# Side chains at the interface: a minibinder for the nascent polypeptide-associated complex protein

The surface this binder covers has two parts: the exposed edge of a β-sheet and a methionine-rich helix beside it. They belong to the nascent polypeptide-associated complex protein of Picrophilus torridus. The binder, 87 residues long, meets them with strands and helices of its own.

Target sequence: MNPREIRRMMAQMGIKSTEMSDVKQVIFKGKDKDYIIDNASVTMIEAQGQKTFQVLGNLREVKKEVEQYSEDDIKLVMEQAKVTREKAIEALKAANGEPAQAILNLTS

Starting binder: REYVVVYGNGENIFIPVSEYDDEEDLLLKVAAAHLAIIAEKLGMTYEEMAEKLARFEFTEDDRELPRKLLRLLREILRERREARRRR

The two are predicted to dock like this:
């Protein structure tokens, strides 16, 4: 049996495919980690008004940085040092989770 | 290492390419994965999808193709239901 028969079957079911050749990377953002496919080959599949995507490539996983600092500490650094949330988290990381040190580092 | 990832409705089905020696078997699994996601988005049961697929006209050259597809679809839908219960 050859792949042509499978494609013909899907076409009879009203399934349309479109190659998305301008897409070169796909990132599936997960709760605990991200799944990254570089040099991706992407095809969009449409059937019954629904869209699905087929992504061929080498998968690598990137563990998400779990936020280890309390919301109260983050807000304290943001307010006292007048920085964005992202910068406050960066400073807490550099200060080993100590908000007083993070504030000092940002305000000196 | 190398995967075909089928994505839809905020969910993924990861199909490792090295698990399949035969291109036809890989393409059947990929097709079944797309149909599984579509069925879930539409709120269709396996039986409803199987009935729709049974209405499609297949040539004599499509010997076991619909049967293999339906078996794979059933398995994928079952696995996804079980995975959701474990979460």
């Amino acid at each position: 049996m050859n792949p042509r028969e499978i494609r013909r079957m899907m076409a009879q079911m009203g399934i349309k495919s479109t190659e998305m050749s301008d897409v070169k990377q796909v990132i599936f953002k997960g709760k605990d980690k991200d799944y990254i496919i570089d040099n991706a080959s992407v095809t969009m599949i449409e059937a019954q008004g629904q869209k699905t995507f087929q992504v061929l490539g080498n998968l690598r996983e990137v563990k998400k940085e779990v936020e280890q600092y309390s919301e109260d500490d983050i807000k304290l650094v943001m307010e006292q040092a007048k920085v964005t949330r992202e910068k406050a988290i960066e400073a807490l990381k550099a200060a080993n989770g100590e908000p007083a040190q993070a504030i000092l580092n940002l305000t000196s | 290492r190398e995967y075909v990832v089928v994505y839809g409705n905020g969910e993924n089905i990861f199909i490792p390419v090295s698990e399949y020696d035969d291109e036809e078997d890989l393409l059947l699994k990929v097709a079944a994965a797309h149909l599984a996601i579509i069925a879930e988005k539409l709120g269709m049961t396996y039986e409803e999808m199987a009935e729709k697929l049974a209405r499609f006209e297949f040539t004599e050259d499509d010997r076991e193709l619909p049967r293999k597809l339906l078996r794979l679809l059933r398995e994928i839908l079952r696995e996804r239901r079980e995975a959701r219960r474990r979460r």

All structures here are computer models, and every effect on binding is an estimate that no experiment has checked. Residues belong to the binder unless marked as the target's.

## 1. E2T

Q: E2, in the first strand, lies against target L56 and G57. What happens with threonine, a residue common in strands?

A: Computed binding goes down sharply, and the binder has no reliable placement. Glutamate's long, unbranched side chain may cover this spot in a way threonine cannot.

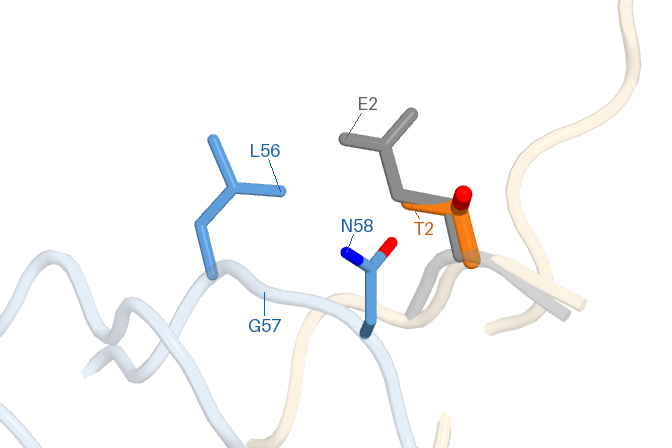
E2T beside target L56, G57 and N58, with the old side chain gray, the new one orange and target residues blue. Each close-up shows one of several predicted models, with close polar atoms joined by dashes; the description keeps to bonds found in a majority of the models.

## 2. Y7D

Q: Farther along that strand, Y7 touches target F28 and F53 and makes a backbone hydrogen bond with the latter. Can aspartate stand in?

A: The predicted effect is strongly negative, leaving the complex uncertain. A small, charged group probably suits these aromatic neighbors poorly, since burying a charge costs it its water.

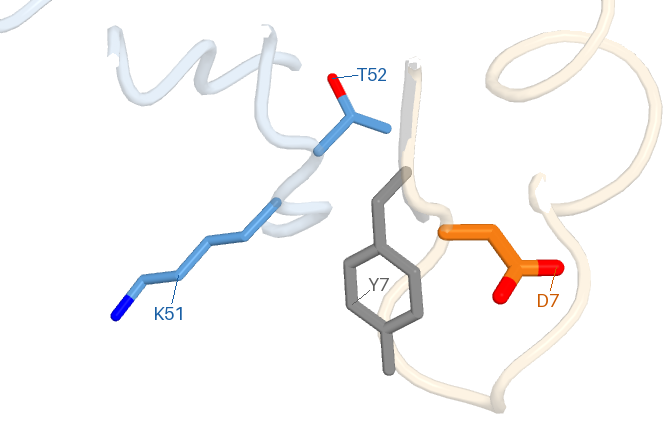
Y7D near target K51 and T52, with the old binder overlaid on the new pose.

## 3. V5G/F58M/K68L

Q: Strand residue V5 pairs with target V55 and touches target F28 and I37. Loop residue F58 meets target M9, and K68 in the third helix grazes target M1. How do these substitutions fare together?

A: Predicted binding is much weaker, with no dependable arrangement. Glycine is a plausible culprit, removing a hydrophobic side chain and loosening the strand, but its effect is not isolated.

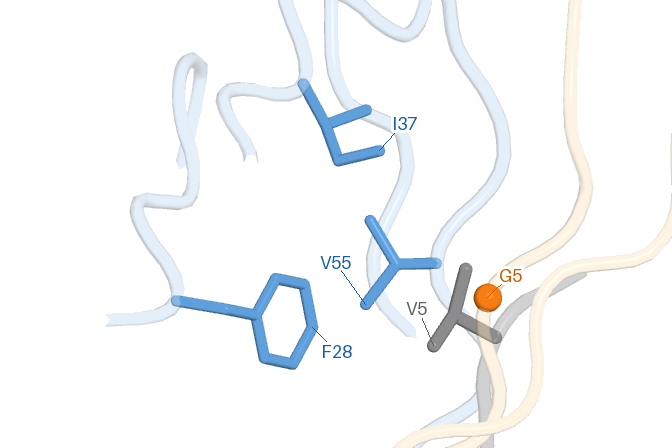
V5G with target F28, I37 and V55.

## 4. L27Q

Q: L27, in the first helix, rests on target P3 and I6. What does polar glutamine do here?

A: Computed binding goes up greatly, making this the best design so far, and L27Q is carried forward. Q27 only brushes target I6, while F56 and the backbone of E57 gain contact with target R8. The binder may settle differently against the target helix, though the local contacts do not explain so large a gain.

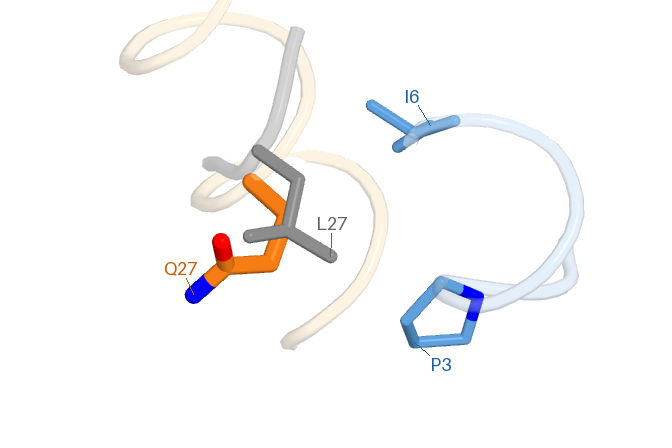
L27Q with target P3 and I6.

## 5. V6Y/L53V/E57Q

Q: Strand residue V6 skims target F53 and Q54, L53 in the second helix touches target M13, and the loop backbone at E57 bonds to target R8. What follows from changing all three?

A: The combination is predicted to be highly deleterious, and the binder's position becomes unclear. Tyrosine might crowd the sheet, or valine might fall short of target M13.

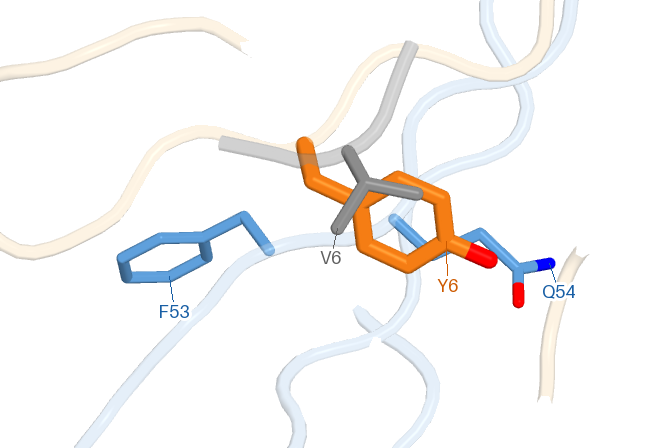
V6Y beside target F53 and Q54.

## 6. E2S/F56Q/L69W

Q: E2 covers target L56 and G57, loop residue F56 touches target R8, M9 and Q12, and L69 in the third helix meets target M9. What comes of shrinking the first two and enlarging the third?

A: Predicted binding is weaker. W69 reaches target M9, M10 and M13, and Q56 meets target Q12 and M13, but S2 scarcely reaches the target strand. Losses at positions 2 or 56 may outweigh the tryptophan's added packing.

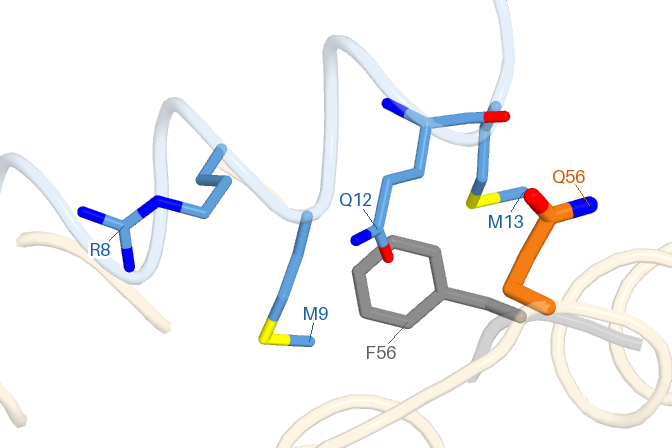
F56Q with target R8, M9, Q12 and M13.

## 7. R1Y/E2L/I38S

Q: The backbone of terminal R1 bonds to target L59, E2 lies on target L56 and G57, and I38 in the first helix lightly touches target A47 and T52. How does a more hydrophobic tip fare alongside a serine in the helix?

A: Computed binding drops steeply, and no trustworthy complex emerges. Every design replacing E2 has lost ground, which suggests a role for glutamate, although the other substitutions could contribute.

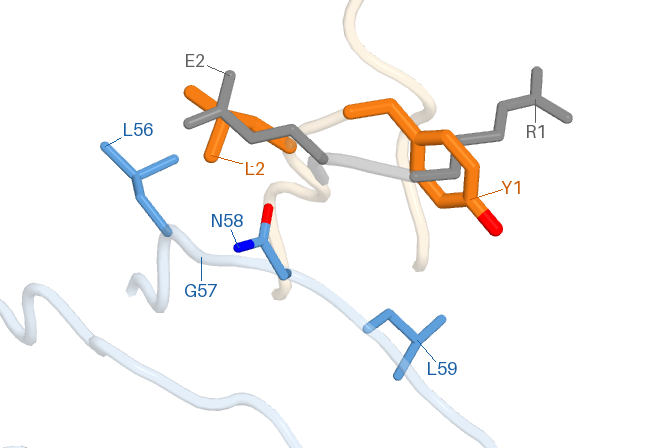
R1Y/E2L with target L56, G57, N58 and L59.

## 8. N12A/F56I/P66L

Q: N12 in the second strand touches target F28, F56 lies against target R8, M9 and Q12, and P66 in the third helix has no lasting target contact. What do three aliphatic replacements bring?

A: Predicted binding is stronger, and all three join L27Q in the best design so far. I56 sits on target Q12 and M13, while A12 and L66 only graze target F28 and M9, respectively. I38 gains target Q48 and Q50. Removing proline may steady the helix, and isoleucine may suit the target methionine, but the credit cannot be divided.

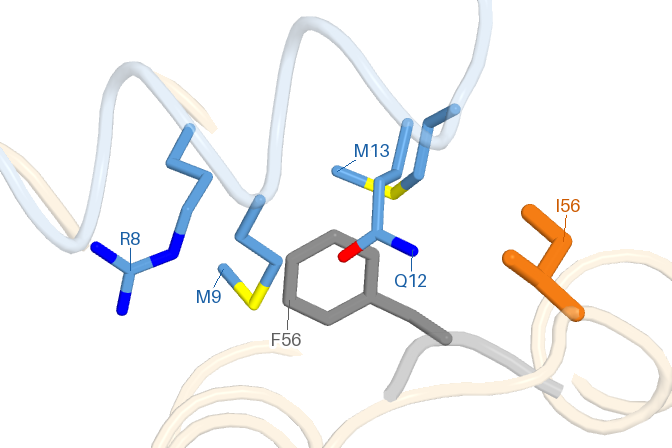
F56I with target R8, M9, Q12 and M13.

## 9. Y3H/Y7F/H34Y

Q: Y3 and Y7 pair with the target strand and touch target L59 and F28, respectively. H34, in the first helix, nestles among target I45, T52, F53 and Q54, hydrogen bonding to target T52 and Q54. Are the aromatic rings interchangeable?

A: The predicted effect is large and negative. H3 and F7 keep their contacts, but Y34 loses target F53 and the bond to target T52, and binder I37 also leaves target T52. Tyrosine may be too long for position 34, though it is not tested alone.

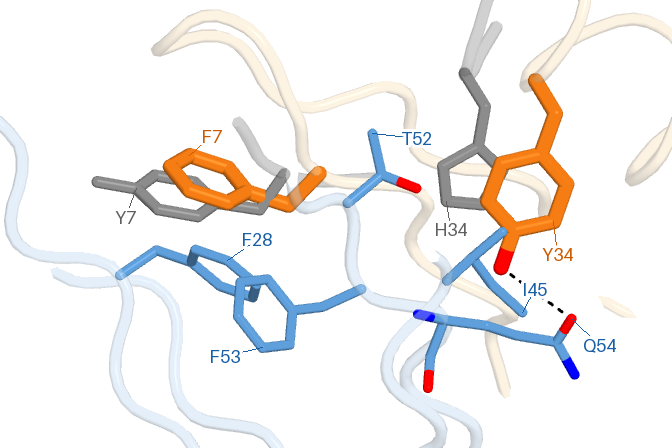
Y7F/H34Y with target F28, I45, T52, F53 and Q54.

## 10. E24D/H34Q/K41F

Q: Along the first helix, E24 touches target M1 and I6, H34 bonds to target T52 and Q54, and K41 leans on target Q50. What if all three change?

A: Together they are predicted to be neutral, and are not kept. D24 bonds to the backbone of target M1, and F41 meets target Q50 and T52. Q34 retains histidine's hydrogen-bond partners, so its amide may do a similar job.

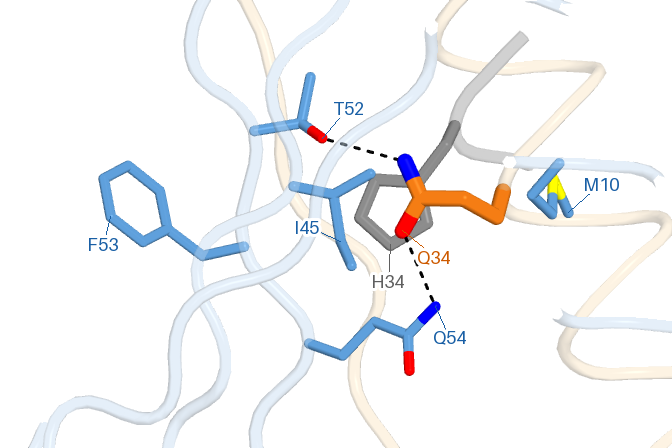
H34Q with target M10, I45, T52, F53 and Q54.

## 11. F58W

Q: Loop residue F58 now touches target M9 and Q12. Does a larger ring matter?

A: Computed binding hardly moves, so phenylalanine stays. W58 holds target M9 but loses target Q12, suggesting that the extra ring area finds little to cover.

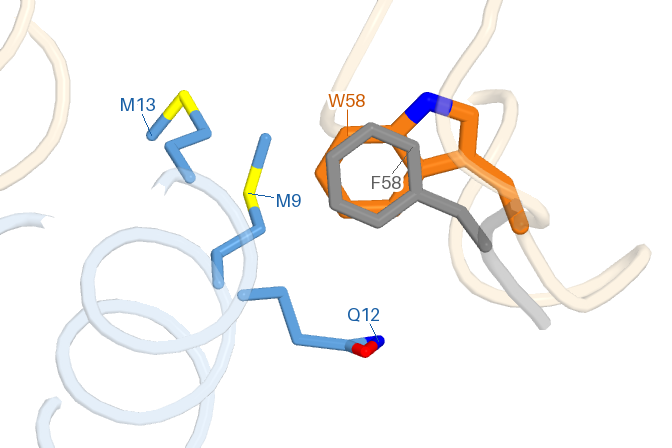
F58W with target M9, Q12 and M13.

## 12. H34T/K41Q/K52T

Q: H34 bonds to target T52 and Q54, K41 touches target Q50, and K52 in the second helix bonds to target Q48. How do smaller polar residues compare?

A: They are predicted to be harmless, with no gain to carry forward. T34 touches target M10 and I45 and bonds to target Q54, while binder T52 loses the bond to target Q48. Q41 bonds to target T52 and the backbone of target K51, perhaps compensating.

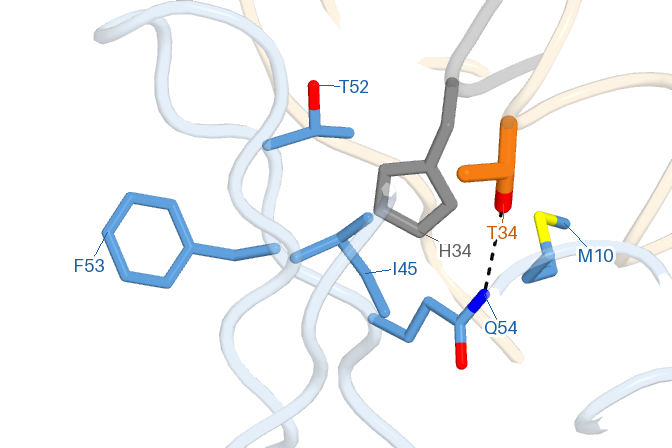
H34T with target M10, I45, T52, F53 and Q54.

## 13. R1M/F14I/H34Q

Q: R1 pairs with target L59, F14 in the second strand covers target Y35 and L59, and H34 bonds to target T52 and Q54. How does H34Q fare in this company?

A: Computed binding goes down. Positions 1 and 34 keep their hydrogen bonds, but I14 no longer reaches target Y35. Since design 10 accommodates H34Q, losing the ring at position 14 is a likely, though unproven, cause.

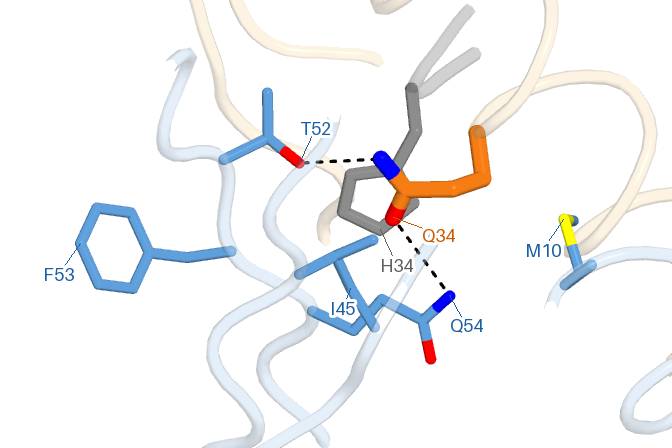
H34Q among target M10, I45, T52, F53 and Q54.

## 14. R1T/H34T/K41W

Q: R1 again starts paired with target L59, H34 bonded to target T52 and Q54, and K41 against target Q50. What do two threonines and a tryptophan do?

A: The predicted effect is negative. T1 keeps its backbone bond and W41 spreads over target Q50, K51 and T52. However, T34 makes no hydrogen bond to target T52, and binder I37 loses contact with it. Unlike Q41 in design 12, tryptophan supplies no replacement bond there, which may explain the difference.

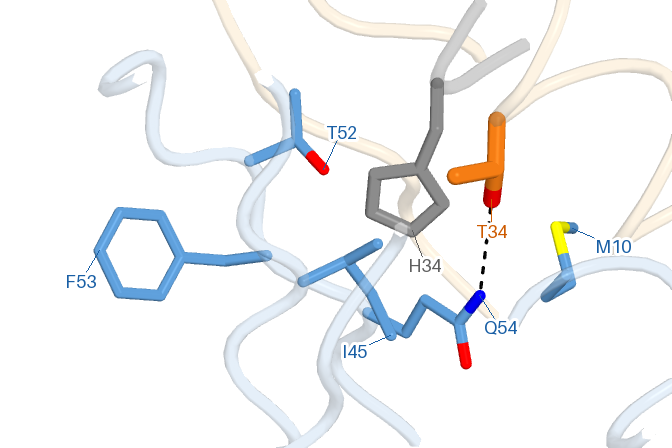
H34T among target M10, I45, T52, F53 and Q54.

## 15. R1G

Q: R1 makes a backbone hydrogen bond with target L59. What happens when its side chain is removed?

A: Predicted binding is essentially unchanged, and the design is set aside. G1 makes the same bond, so the arginine side chain appears dispensable.

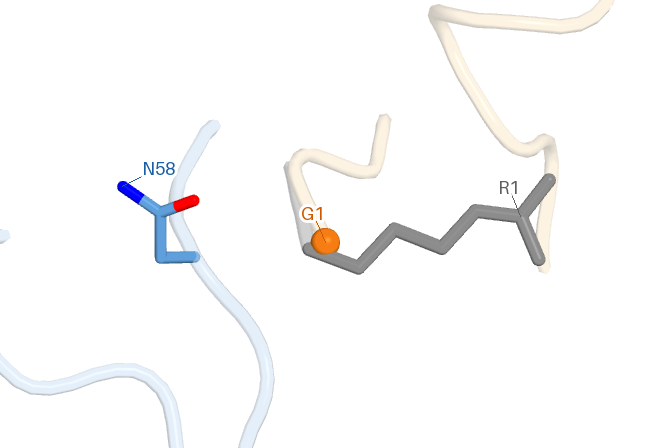
R1G near target N58.

## 16. D21P

Q: D21 sits in the loop before the first helix, without a regular partner on the target. Does rigid proline make a difference?

A: The substitution is predicted to be neutral and is not retained. P21 also stays clear of the target, which probably explains the tolerance. Elsewhere, F58 gains target M13 and D62 loses its salt bridge to target R8.

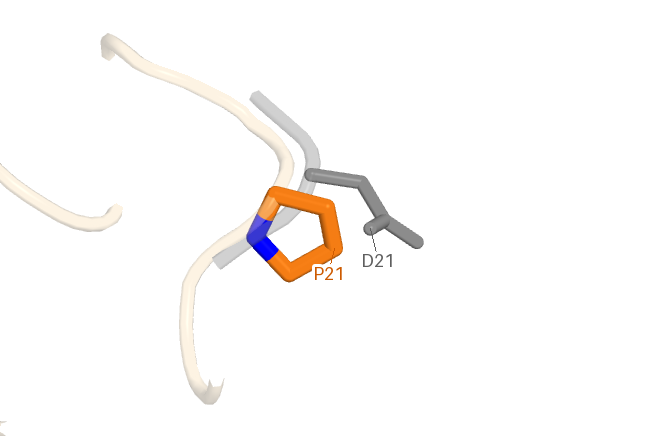
D21P, with no target residue near enough to draw.

## 17. D21P/K41A/F58W

Q: D21 lies off the interface, K41 touches target Q50, and F58 meets target M9 and Q12. What results from combining the two loop substitutions with alanine at position 41?

A: Computed binding stays about level, leaving the best design so far in place. W58 shifts to target E5. A41 still touches target Q50, suggesting that this contact needs little of lysine's length.

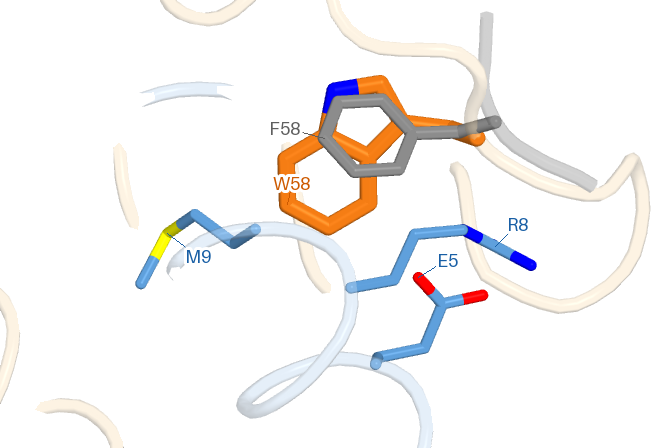
F58W near target E5, R8 and M9, with the old binder overlaid on the new pose.

## 18. R1G/A31L/K41A

Q: R1 pairs with target L59, while A31 and K41 in the first helix touch target M10 and Q50, respectively. What if position 31 grows as the other two shrink?

A: Predicted binding is slightly stronger, and all three enter the best design so far. Each keeps its target partner. Leucine may fit more fully against target M10, since R1G and K41A appear in neutral designs, but A31L is not tested alone.

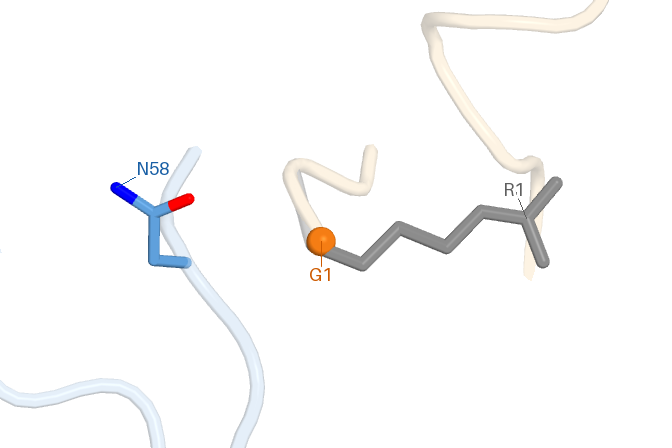
R1G beside target N58.

## 19. E23M

Q: E23, near the start of the first helix, just brushes target M1. What does an uncharged methionine change?

A: The predicted effect is negligible, so glutamate stays. M23 does settle against target M1, but a chain end may be too mobile to reward the contact.

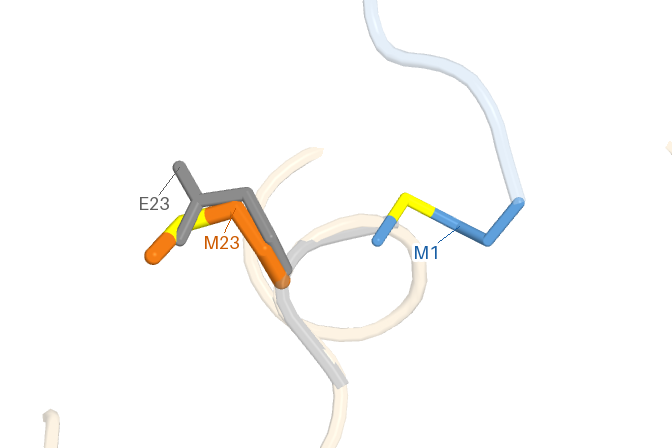
E23M with target M1.

## What this target wants from a binder

The best overall is design 18, carrying R1G/N12A/L27Q/A31L/K41A/F56I/P66L, with predicted binding much stronger than at the start.

Final binder: GEYVVVYGNGEAIFIPVSEYDDEEDLQLKVLAAHLAIIAEALGMTYEEMAEKLARIEFTEDDRELLRKLLRLLREILRERREARRRR

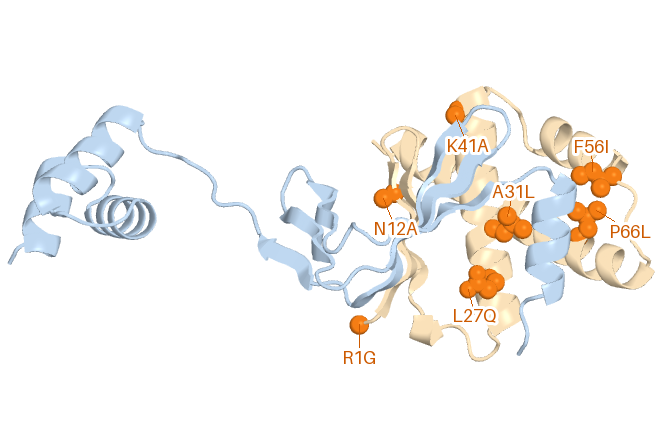
The final complex, with the target pale blue, the binder pale orange and side chains that differ from the start as orange spheres.

The predictions favor a binder that extends the target's sheet, pairing the backbone at positions 1, 3, 5 and 7 with target L59, G57, V55 and F53. Position 1 needs no side chain. Glutamate is preferred at 2, and the results point to a hydrophobic residue at 5 and aromatic rings at 7 and 14, against target F28 and Y35.

In the first helix, they favor a modestly sized polar residue at 34, with hydrogen bonds to target Q54 and T52, although position 41 can apparently supply the latter. With histidine at 34, alanine suffices at 41. Glutamine is strongly preferred to leucine at 27, the only gain traced to a single substitution. Against target M9, M10 and M13, the favored design places hydrophobic side chains at 31, 53, 56, 58 and 65, and its third helix has no proline.

The clearest things to avoid are threonine at 2 and aspartate at 7. Glycine at 5, tyrosine at 6 or 34, and isoleucine at 14 are suspect, but appear only in combinations. Extra bulk alone earns little: no design with tryptophan at 41, 58 or 69 improves computed binding.